The target is an HMA domain-containing protein from Actinomycetes: MDTTTDASAPVNAATDASLVEASFGVAGMTCGNCVAHVTQELTAIDGVDAVEVDLVNGGVSGVTVRSRAPISDAAIAAAVEEAGYRVAER

The starting antibody Fv, with its heavy (H:) and light (L:) chains each numbered sequentially: VH: QVQLQESGPGLVKPSQTLSLTCSFSGFSSPISSQIVGWIRQPSGKGLEWLAYILAKRLKQYNPSLKSRLTISKDTSKNQVSLKITSVTAADTAVYFCAREKRFGFDYWGQGTLVTVSS VL: DIQMTQSTSSLSASVGDRVTITCRASQRINNILAWYQQKPGKAVKLLIYYASKLQSGVPSRFSGSGSGTDYTLTISSLQQEDFATYFCQQGFGTHSTFGQGTKLEIK

Modelled complex:
């Protein structure tokens, strides 16, 4: 049993309290109201700290969610559907 | 359970600023993640949308009133506020706050009457 | 600015009637349309969202239909408690607007 690399390895591979990011597309958004509604539902997910939307009118808008822990694809899809949209293939 | 409640001055003199507060309770999500709007209704008339806010950079005003409206959110108090400057008799109405979801207002307060009278 | 027009301001009907209320938008609104019921002294109640989706707790006799610029609220069998004023609302634009309302009265 080699003990030189196992339990003694630094546990702090995460360099700080940095947030985890998830990026995905959302189809069908057209205006600022759409952004507000998508942002509302994504921000309601437990652990989400920030949501950024790069609006592409009528196309696939880029969305980035920052959180303290990974957010499941299912939770993201449910929130986007609640807002009246759908996650687009990346 | 879920409640929105408007609070306002009742009576305001012309040219003054009307200040309204909407208080929230019973929501499972914090107010910081809620879209809140203000709607008013003059006696015997229809509903007029005034504003919404989700966040400081995600808000919008009725363009015919925009120069007189300020909407803000105080997440520590679980409140949303609306100010209307330079009021006239035309601002006499029942004022509602409401939560917006799926582009509809699914929870409304009971409304508060504000009368602008000299 | 997106104008919402309810061409009928008042409508008389009897209990049991099928009632339709119409709403026209000044431009296409991509089915982002809601219907509300208002009774004197009561909180405003959401009935329909996304033009055709029934809000939770709303009786199934209420339905919404339409697309583009023309939208309809239908009450399939009018009940005593349905006498009220009905408003449509669009949420598609940068700011929301309401129709002027249709008052449903007892014949």
């Amino acid at each position: 049993m080699d003990t030189t690399t196992d339990a003694s390895a630094p546990v702090n591979a995460a360099t700080d309290a940095s947030l985890v990011e998830a990026s995905f597309g959302v189809a069908g958004m057209t205006c600022g109201n759409c952004v507000a509604h998508v942002t509302q539902e994504l921000t309601a997910i437990d652990g989400v700290d920030a949501v950024e939307v790069d609006l592409v009118n009528g196309g696939v808008s880029g969305v980035t969610v920052r959180s303290r822990a990974p957010i499941s694809d299912a939770a993201i899809a449910a929130a986007v559907e609640e807002a009246g949209y759908r996650v687009a293939e990346r | 359970q879920v409640q929105l409640q408007e609070s306002g001055p009742g009576l305001v003199k012309p040219s003054q600023t009307l200040s309204l507060t909407c208080s929230f309770s019973g929501f499972s999500s914090p107010i910081s993640s809620q879209i809140v709007g203000w709607i008013r209704q003059p006696s015997g008339k229809g509903l007029e949308w005034l504003a919404y806010i989700l966040a400081k950079r995600l808000k919008q005003y009725n363009p015919s009133l925009k120069s007189r409206l300020t909407i803000s959110k105080d997440t520590s108090k679980n409140q949303v506020s609306l100010k209307i400057t330079s009021v006239t008799a035309a601002d006499t109405a029942v004022y509602f706050c409401a939560r917006e979801k799926r582009f509809g207002f699914d929870y409304w307060g009971q409304g508060t009457l504000v009368t602008v009278s000299s | 600015d997106i104008q919402m027009t309810q061409s009928t301001s008042s409508l008389s009907a009897s209990v049991g009637d099928r009632v339709t209320i119409t709403c026209r938008a000044s431009q296409r609104i991509n089915n982002i349309l809601a219907w509300y019921q208002q009774k004197p002294g009561k909180a405003v109640k959401l009935l329909i969202y996304y033009a055709s989706k029934l809000q939770s707790g709303v009786p199934s006799r209420f339905s919404g239909s339409g697309s583009g610029t023309d939208y309809t609220l239908t009450i399939s069998s009018l009940q005593q408690e349905d006498f009220a004023t009905y408003f449509c609302q669009q949420g598609f634009g940068t700011h929301s607007t309401f129709g002027q309302g249709t008052k449903l009265e007892i014949k």

Nothing here is measured; every structure and outcome is a prediction.

Is H:p.Ile35Asp a downgrade from the starting design, whose CDR-H1 isoleucine rests against target Ala36, His37 and Gln40 and makes a backbone hydrogen bond to Gln40? Yes, a large predicted downgrade. No reliable pose emerges, possibly because burying a charge against this helix is costly. The start remains the parent sequence, the best design so far.

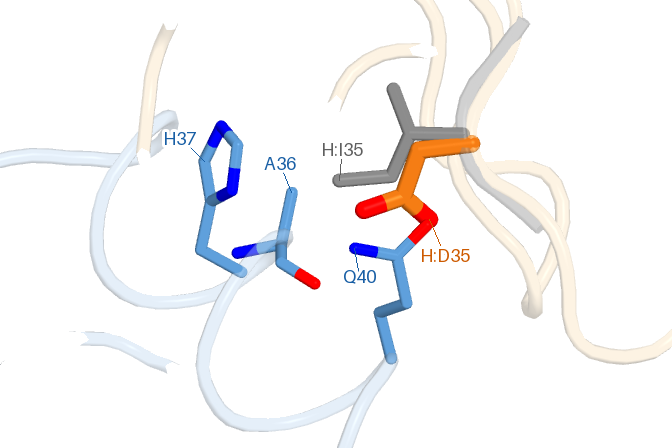
Overlay of H:p.Ile35Asp, with the old side chain gray, the new one orange, and target Ala36, His37 and Gln40 blue. The close-ups each come from a single predicted structure, whose polar contacts are dashed; only those that persist from model to model count as bonds in the text.

Does H:p.Phe103Met hurt binding, given that this CDR-H3 ring touches target Asn33, Cys34, His37 and Tyr85? No, predicted binding is essentially unchanged, and the parent sequence stays. Methionine keeps the His37 and Tyr85 contacts, suggesting that the other two are dispensable.

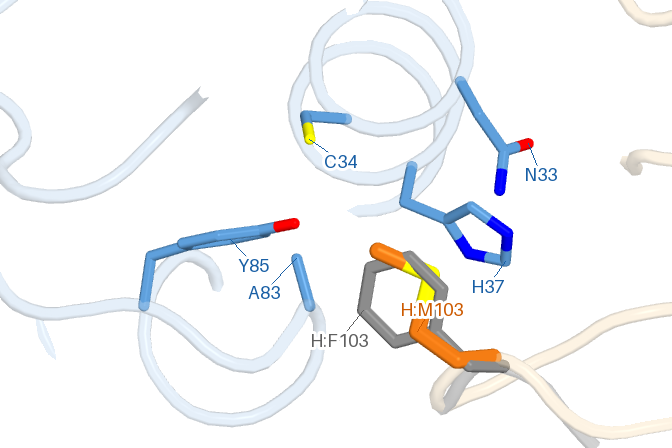
Overlay of H:p.Phe103Met near target Asn33, Cys34, His37 and Tyr85.

In CDR-L3, L:Thr94 only grazes target Asn33. Does L:p.Thr94Asp disrupt association? No, modelled association improves, and this design becomes the parent sequence. Aspartate sits against target Cys31 and hydrogen bonds to the backbone of Gly32 and Asn33. These begin a helix, where exposed backbone NH groups probably welcome a negative charge.

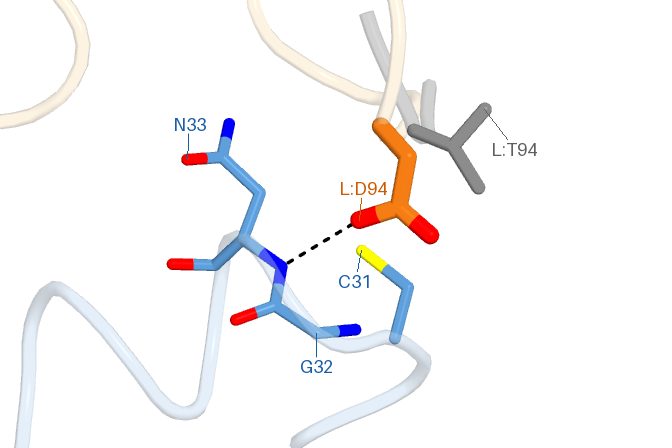
L:p.Thr94Asp beside target Cys31, Gly32 and Asn33.

Should H:p.Leu58Ser count as a downgrade, when the CDR-H2 leucine leans on target Val35 and Thr39? Yes, the prediction is far worse, and the swap is dropped. The design has no dependable pose; serine is probably too small and polar to cover this partly hydrophobic patch.

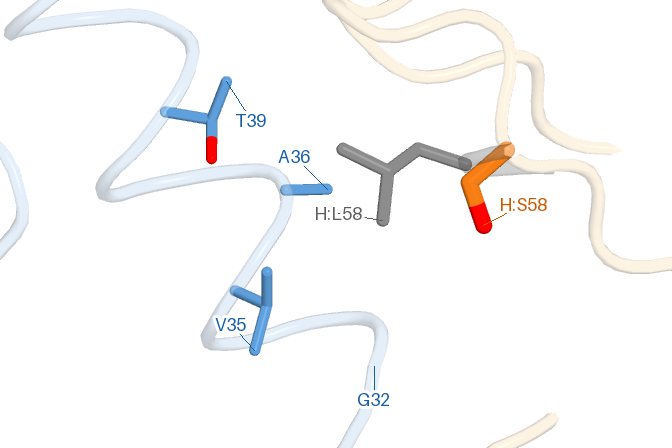
Overlay of H:p.Leu58Ser near target Val35, Ala36 and Thr39.

Nearby, H:Leu54 covers target Ala36, Thr39 and Gln40, while H:Leu58 covers Val35 and Thr39. Does pairing H:p.Leu54Glu with H:p.Leu58Tyr hurt binding? Yes, predicted binding suffers badly, with no convincing pose, and neither swap is kept. A buried charge or an oversized ring could be responsible, but this design cannot separate them.

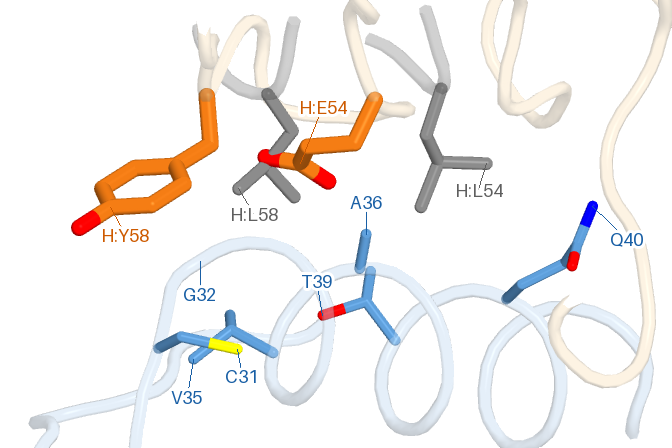
H:p.Leu54Glu and H:p.Leu58Tyr with target Val35, Ala36, Thr39 and Gln40.

Does L:p.Asp94Glu disrupt association by lengthening the side chain that touches target Cys31 and bonds to the Gly32 and Asn33 backbone? No, computed association is about the same, so aspartate stays. Glutamate keeps the Cys31 contact but loses both hydrogen bonds, while H:Tyr52 gains one to the target's Gly32 backbone. Charge and packing may matter more here than those particular bonds.

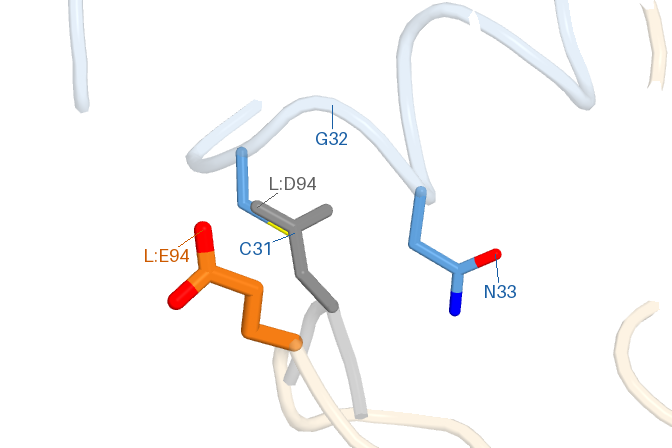
L:p.Asp94Glu beside target Cys31, Gly32 and Asn33.

Is L:p.Asp94Val, which replaces that same aspartate at target Cys31, Gly32 and Asn33, a step down? Yes, it is predicted to be worse and is set aside. Valine offers only a backbone hydrogen bond to target Asn33. H:Tyr52 gains a bond to Asn33, but L:Gly91 loses its own, and H:Lys101 stops packing against target Glu82. The result fits the idea that this helix end prefers an acid.

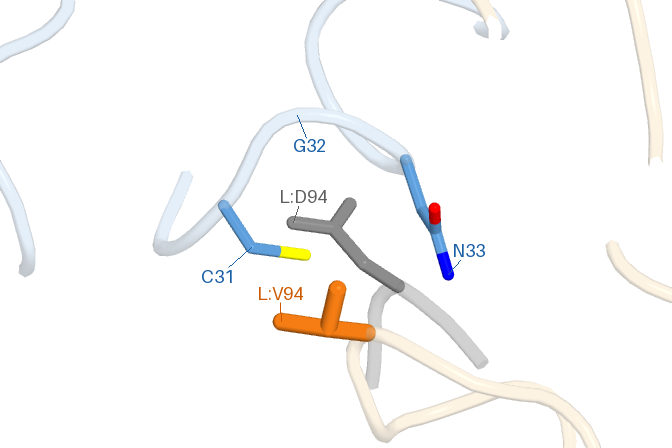
L:p.Asp94Val beside target Cys31, Gly32 and Asn33.

Does H:p.Gln34Met hurt binding, where the CDR-H1 glutamine just brushes target Gln40? No, expected binding hardly moves, and the parent sequence holds. Methionine makes the same glancing contact, so this side chain probably contributes little.

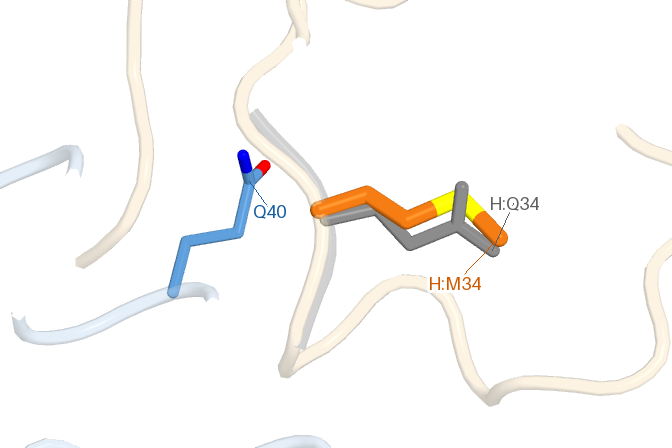
Overlay of H:p.Gln34Met near target Gln40.

H:Ile35 lies against target Ala36, His37 and Gln40, and H:Lys101 in CDR-H3 forms a salt bridge with target Glu82. Do H:p.Ile35Leu and H:p.Lys101Tyr together disrupt association? Yes, severely in the prediction, and both are discarded. No trustworthy pose is found. Tyrosine cannot make the salt bridge and leucine branches differently from isoleucine, so either or both could be to blame.

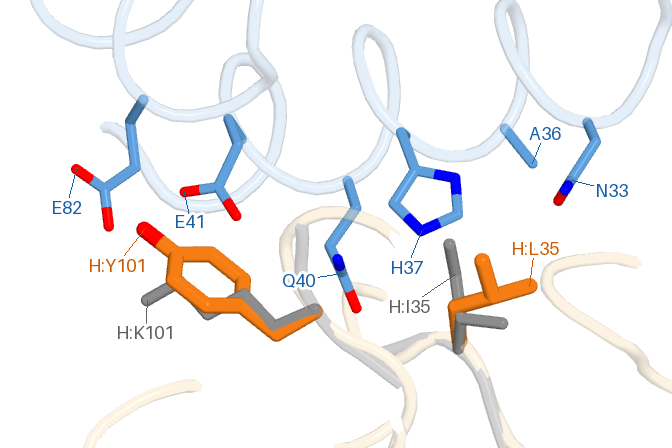
Overlay of H:p.Ile35Leu and H:p.Lys101Tyr near target Ala36, His37, Gln40, Glu41 and Glu82.

In CDR-H2, H:Tyr52 touches target Asn33 and bonds to its backbone, while L:Asp94 holds target Cys31 through Asn33. Is H:p.Tyr52Thr with L:p.Asp94Met a downgrade? Yes, a steep computed one that leaves the pose uncertain and the parent sequence in place. Removing both ring and acid may loosen the grip on the helix end, though each swap's share is unknown.

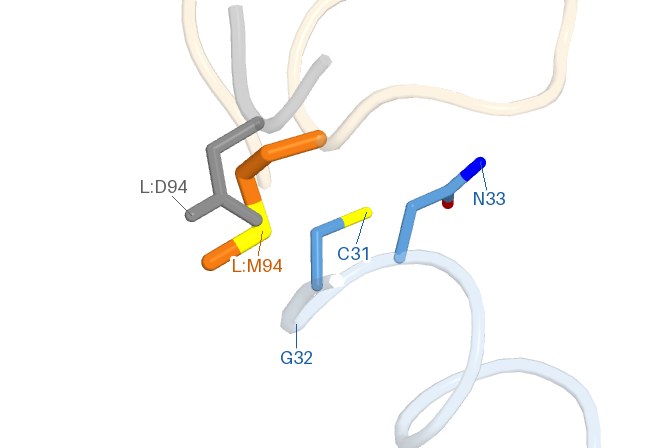
L:p.Asp94Met beside target Cys31, Gly32 and Asn33.

Does H:p.Ser33Asn hurt binding at the spot where CDR-H1 meets target Thr43? No, predicted binding is much the same, and serine stays. Asparagine also rests on Thr43, and L:Tyr50 gains a hydrogen bond to the target's Ala83 backbone without evident benefit. Either small polar residue seems to fit.

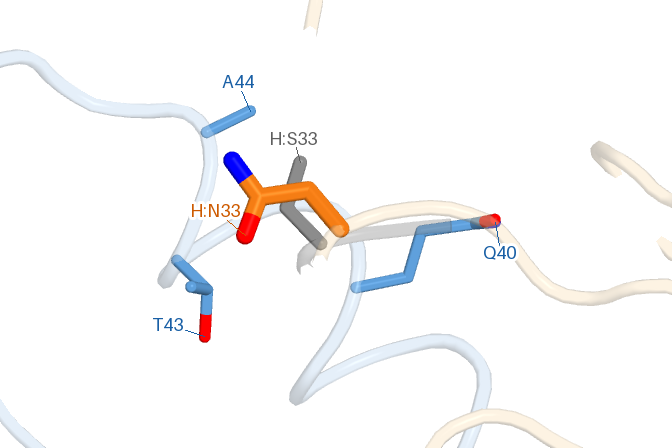
H:p.Ser33Asn with target Gln40, Thr43 and Ala44.

Does L:p.Phe92Tyr disrupt association, given that this CDR-L3 ring only skims target Thr30 and Cys31? No, modelled association is essentially unaffected, and the swap is not adopted. Tyrosine scarcely reaches Cys31, and its hydroxyl apparently finds no partner on the target.

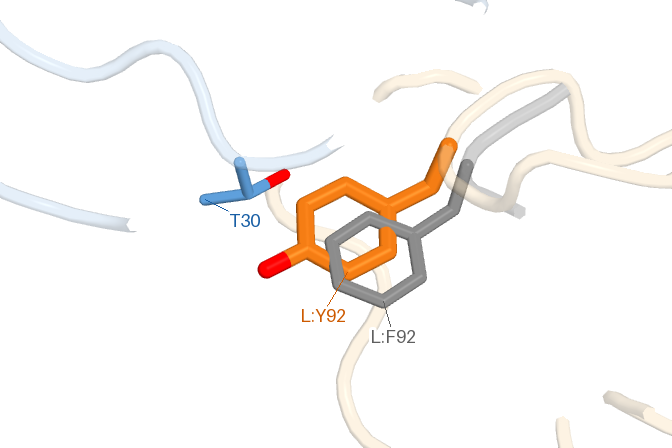
L:p.Phe92Tyr near target Thr30.

Is H:p.Phe103His a downgrade, when the phenylalanine contacts target Asn33, Cys34, His37 and Tyr85 and makes a backbone hydrogen bond to His37? No, it is a large predicted upgrade and becomes the parent sequence. Histidine still nestles against His37 and Tyr85, and adds hydrogen bonds to Tyr85 and the target's Ala83 backbone. L:Tyr50 gains bonds to the backbone of target Glu82 and Ala83, although H:Lys101 loses its packing against Glu82 and L:Asp94 its bond to Gly32. The likely advantage is a ring that both packs and hydrogen bonds, a combination that phenylalanine and methionine lack.

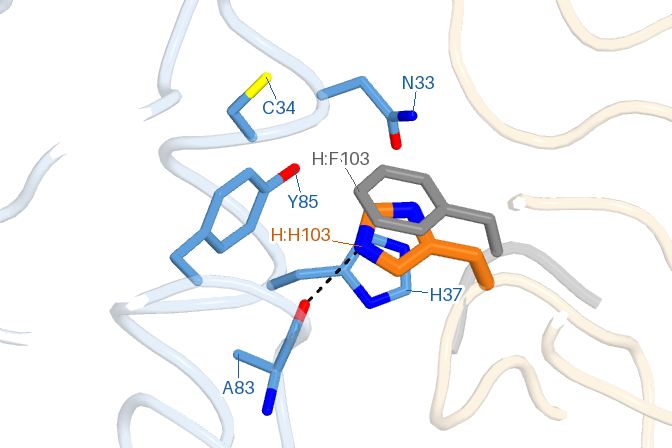
H:p.Phe103His among target Asn33, Cys34, His37, Ala83 and Tyr85.

Does H:p.Ile35Gln hurt binding by replacing the isoleucine over target Ala36, His37 and Gln40? Yes, predicted binding weakens, so isoleucine stays. Glutamine keeps the backbone bond to Gln40 and adds a hydrogen bond to target Asn33, but the packing disappears. H:Tyr52 and L:Gly91 lose their bonds to Asn33, while L:Asp94 regains its bond to Gly32. As with aspartate, a polar group seems a poor substitute for a hydrophobic fit.

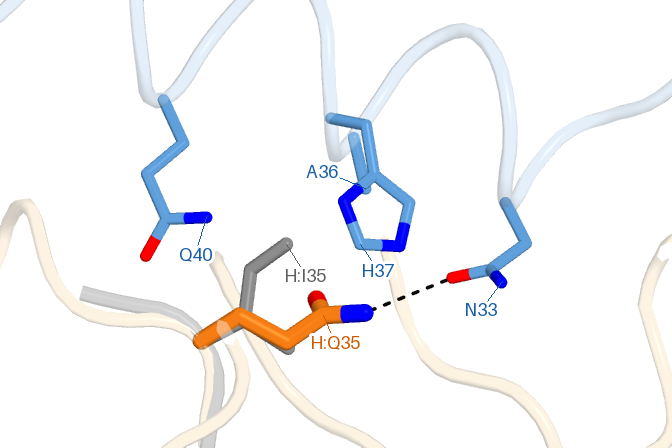
H:p.Ile35Gln with target Asn33, Ala36, His37 and Gln40.

H:Ala55 in CDR-H2 has no lasting target contact, and H:Lys101 now pairs with target Glu41. Do H:p.Ala55Asn and H:p.Lys101Arg disrupt association? No, association is predicted to improve, and both are carried forward. Asparagine also makes no consistent contact, whereas arginine lies against Glu41 and forms salt bridges with both Glu41 and Glu82. Its broad charged group is a plausible explanation, but neither swap is tested alone.

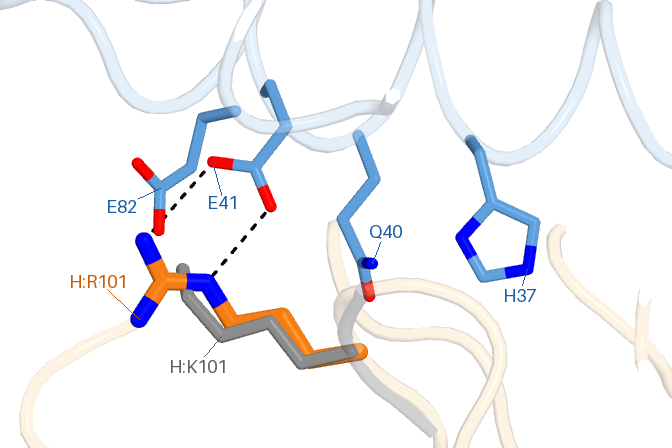
H:p.Lys101Arg with target His37, Gln40, Glu41 and Glu82.

The best design overall carries L:p.Thr94Asp, H:p.Phe103His, H:p.Ala55Asn and H:p.Lys101Arg, and is predicted to be far better than the start, with a confidently modelled interface: VH: QVQLQESGPGLVKPSQTLSLTCSFSGFSSPISSQIVGWIRQPSGKGLEWLAYILNKRLKQYNPSLKSRLTISKDTSKNQVSLKITSVTAADTAVYFCARERRHGFDYWGQGTLVTVSS VL: DIQMTQSTSSLSASVGDRVTITCRASQRINNILAWYQQKPGKAVKLLIYYASKLQSGVPSRFSGSGSGTDYTLTISSLQQEDFATYFCQQGFGDHSTFGQGTKLEIK

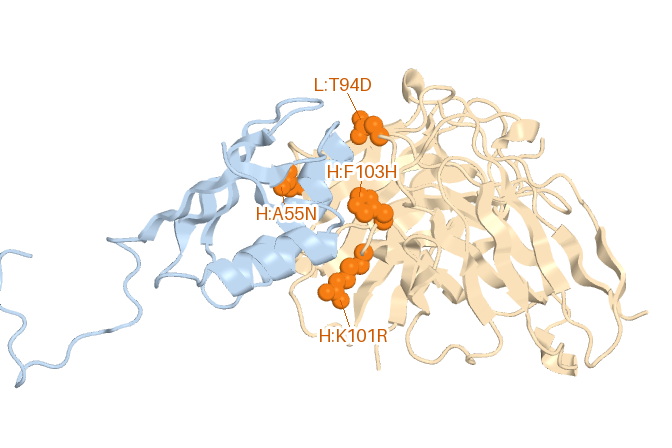
The final complex, with the target pale blue, the binder pale orange and side chains that differ from the start as orange spheres.

For this target, the predictions favor hydrophobic cover along the helix from Val35 to Gln40, supplied by H:Ile35, H:Leu54 and H:Leu58. At the helix start, they favor an acid at L:94, alongside H:Tyr52 on target Asn33. In CDR-H3, they favor H:His103 packing and bonding at target Tyr85, and positive side chains facing target Glu41 and Glu82, as with H:Arg101. H:Arg102 also pairs with Glu82, H:Glu100 bonds to target His37, and L:Tyr50 holds the target backbone from Glu82 to Gly84, though these three are never varied.

The predictions argue against polar replacements for H:Ile35, serine at H:58 and valine at L:94. Paired swaps also suggest caution about charging H:54, shrinking H:52 or neutralizing H:101. The swaps tried at H:33, H:34 and L:92 make little predicted difference, and new hydrogen bonds appear most useful when the central packing survives.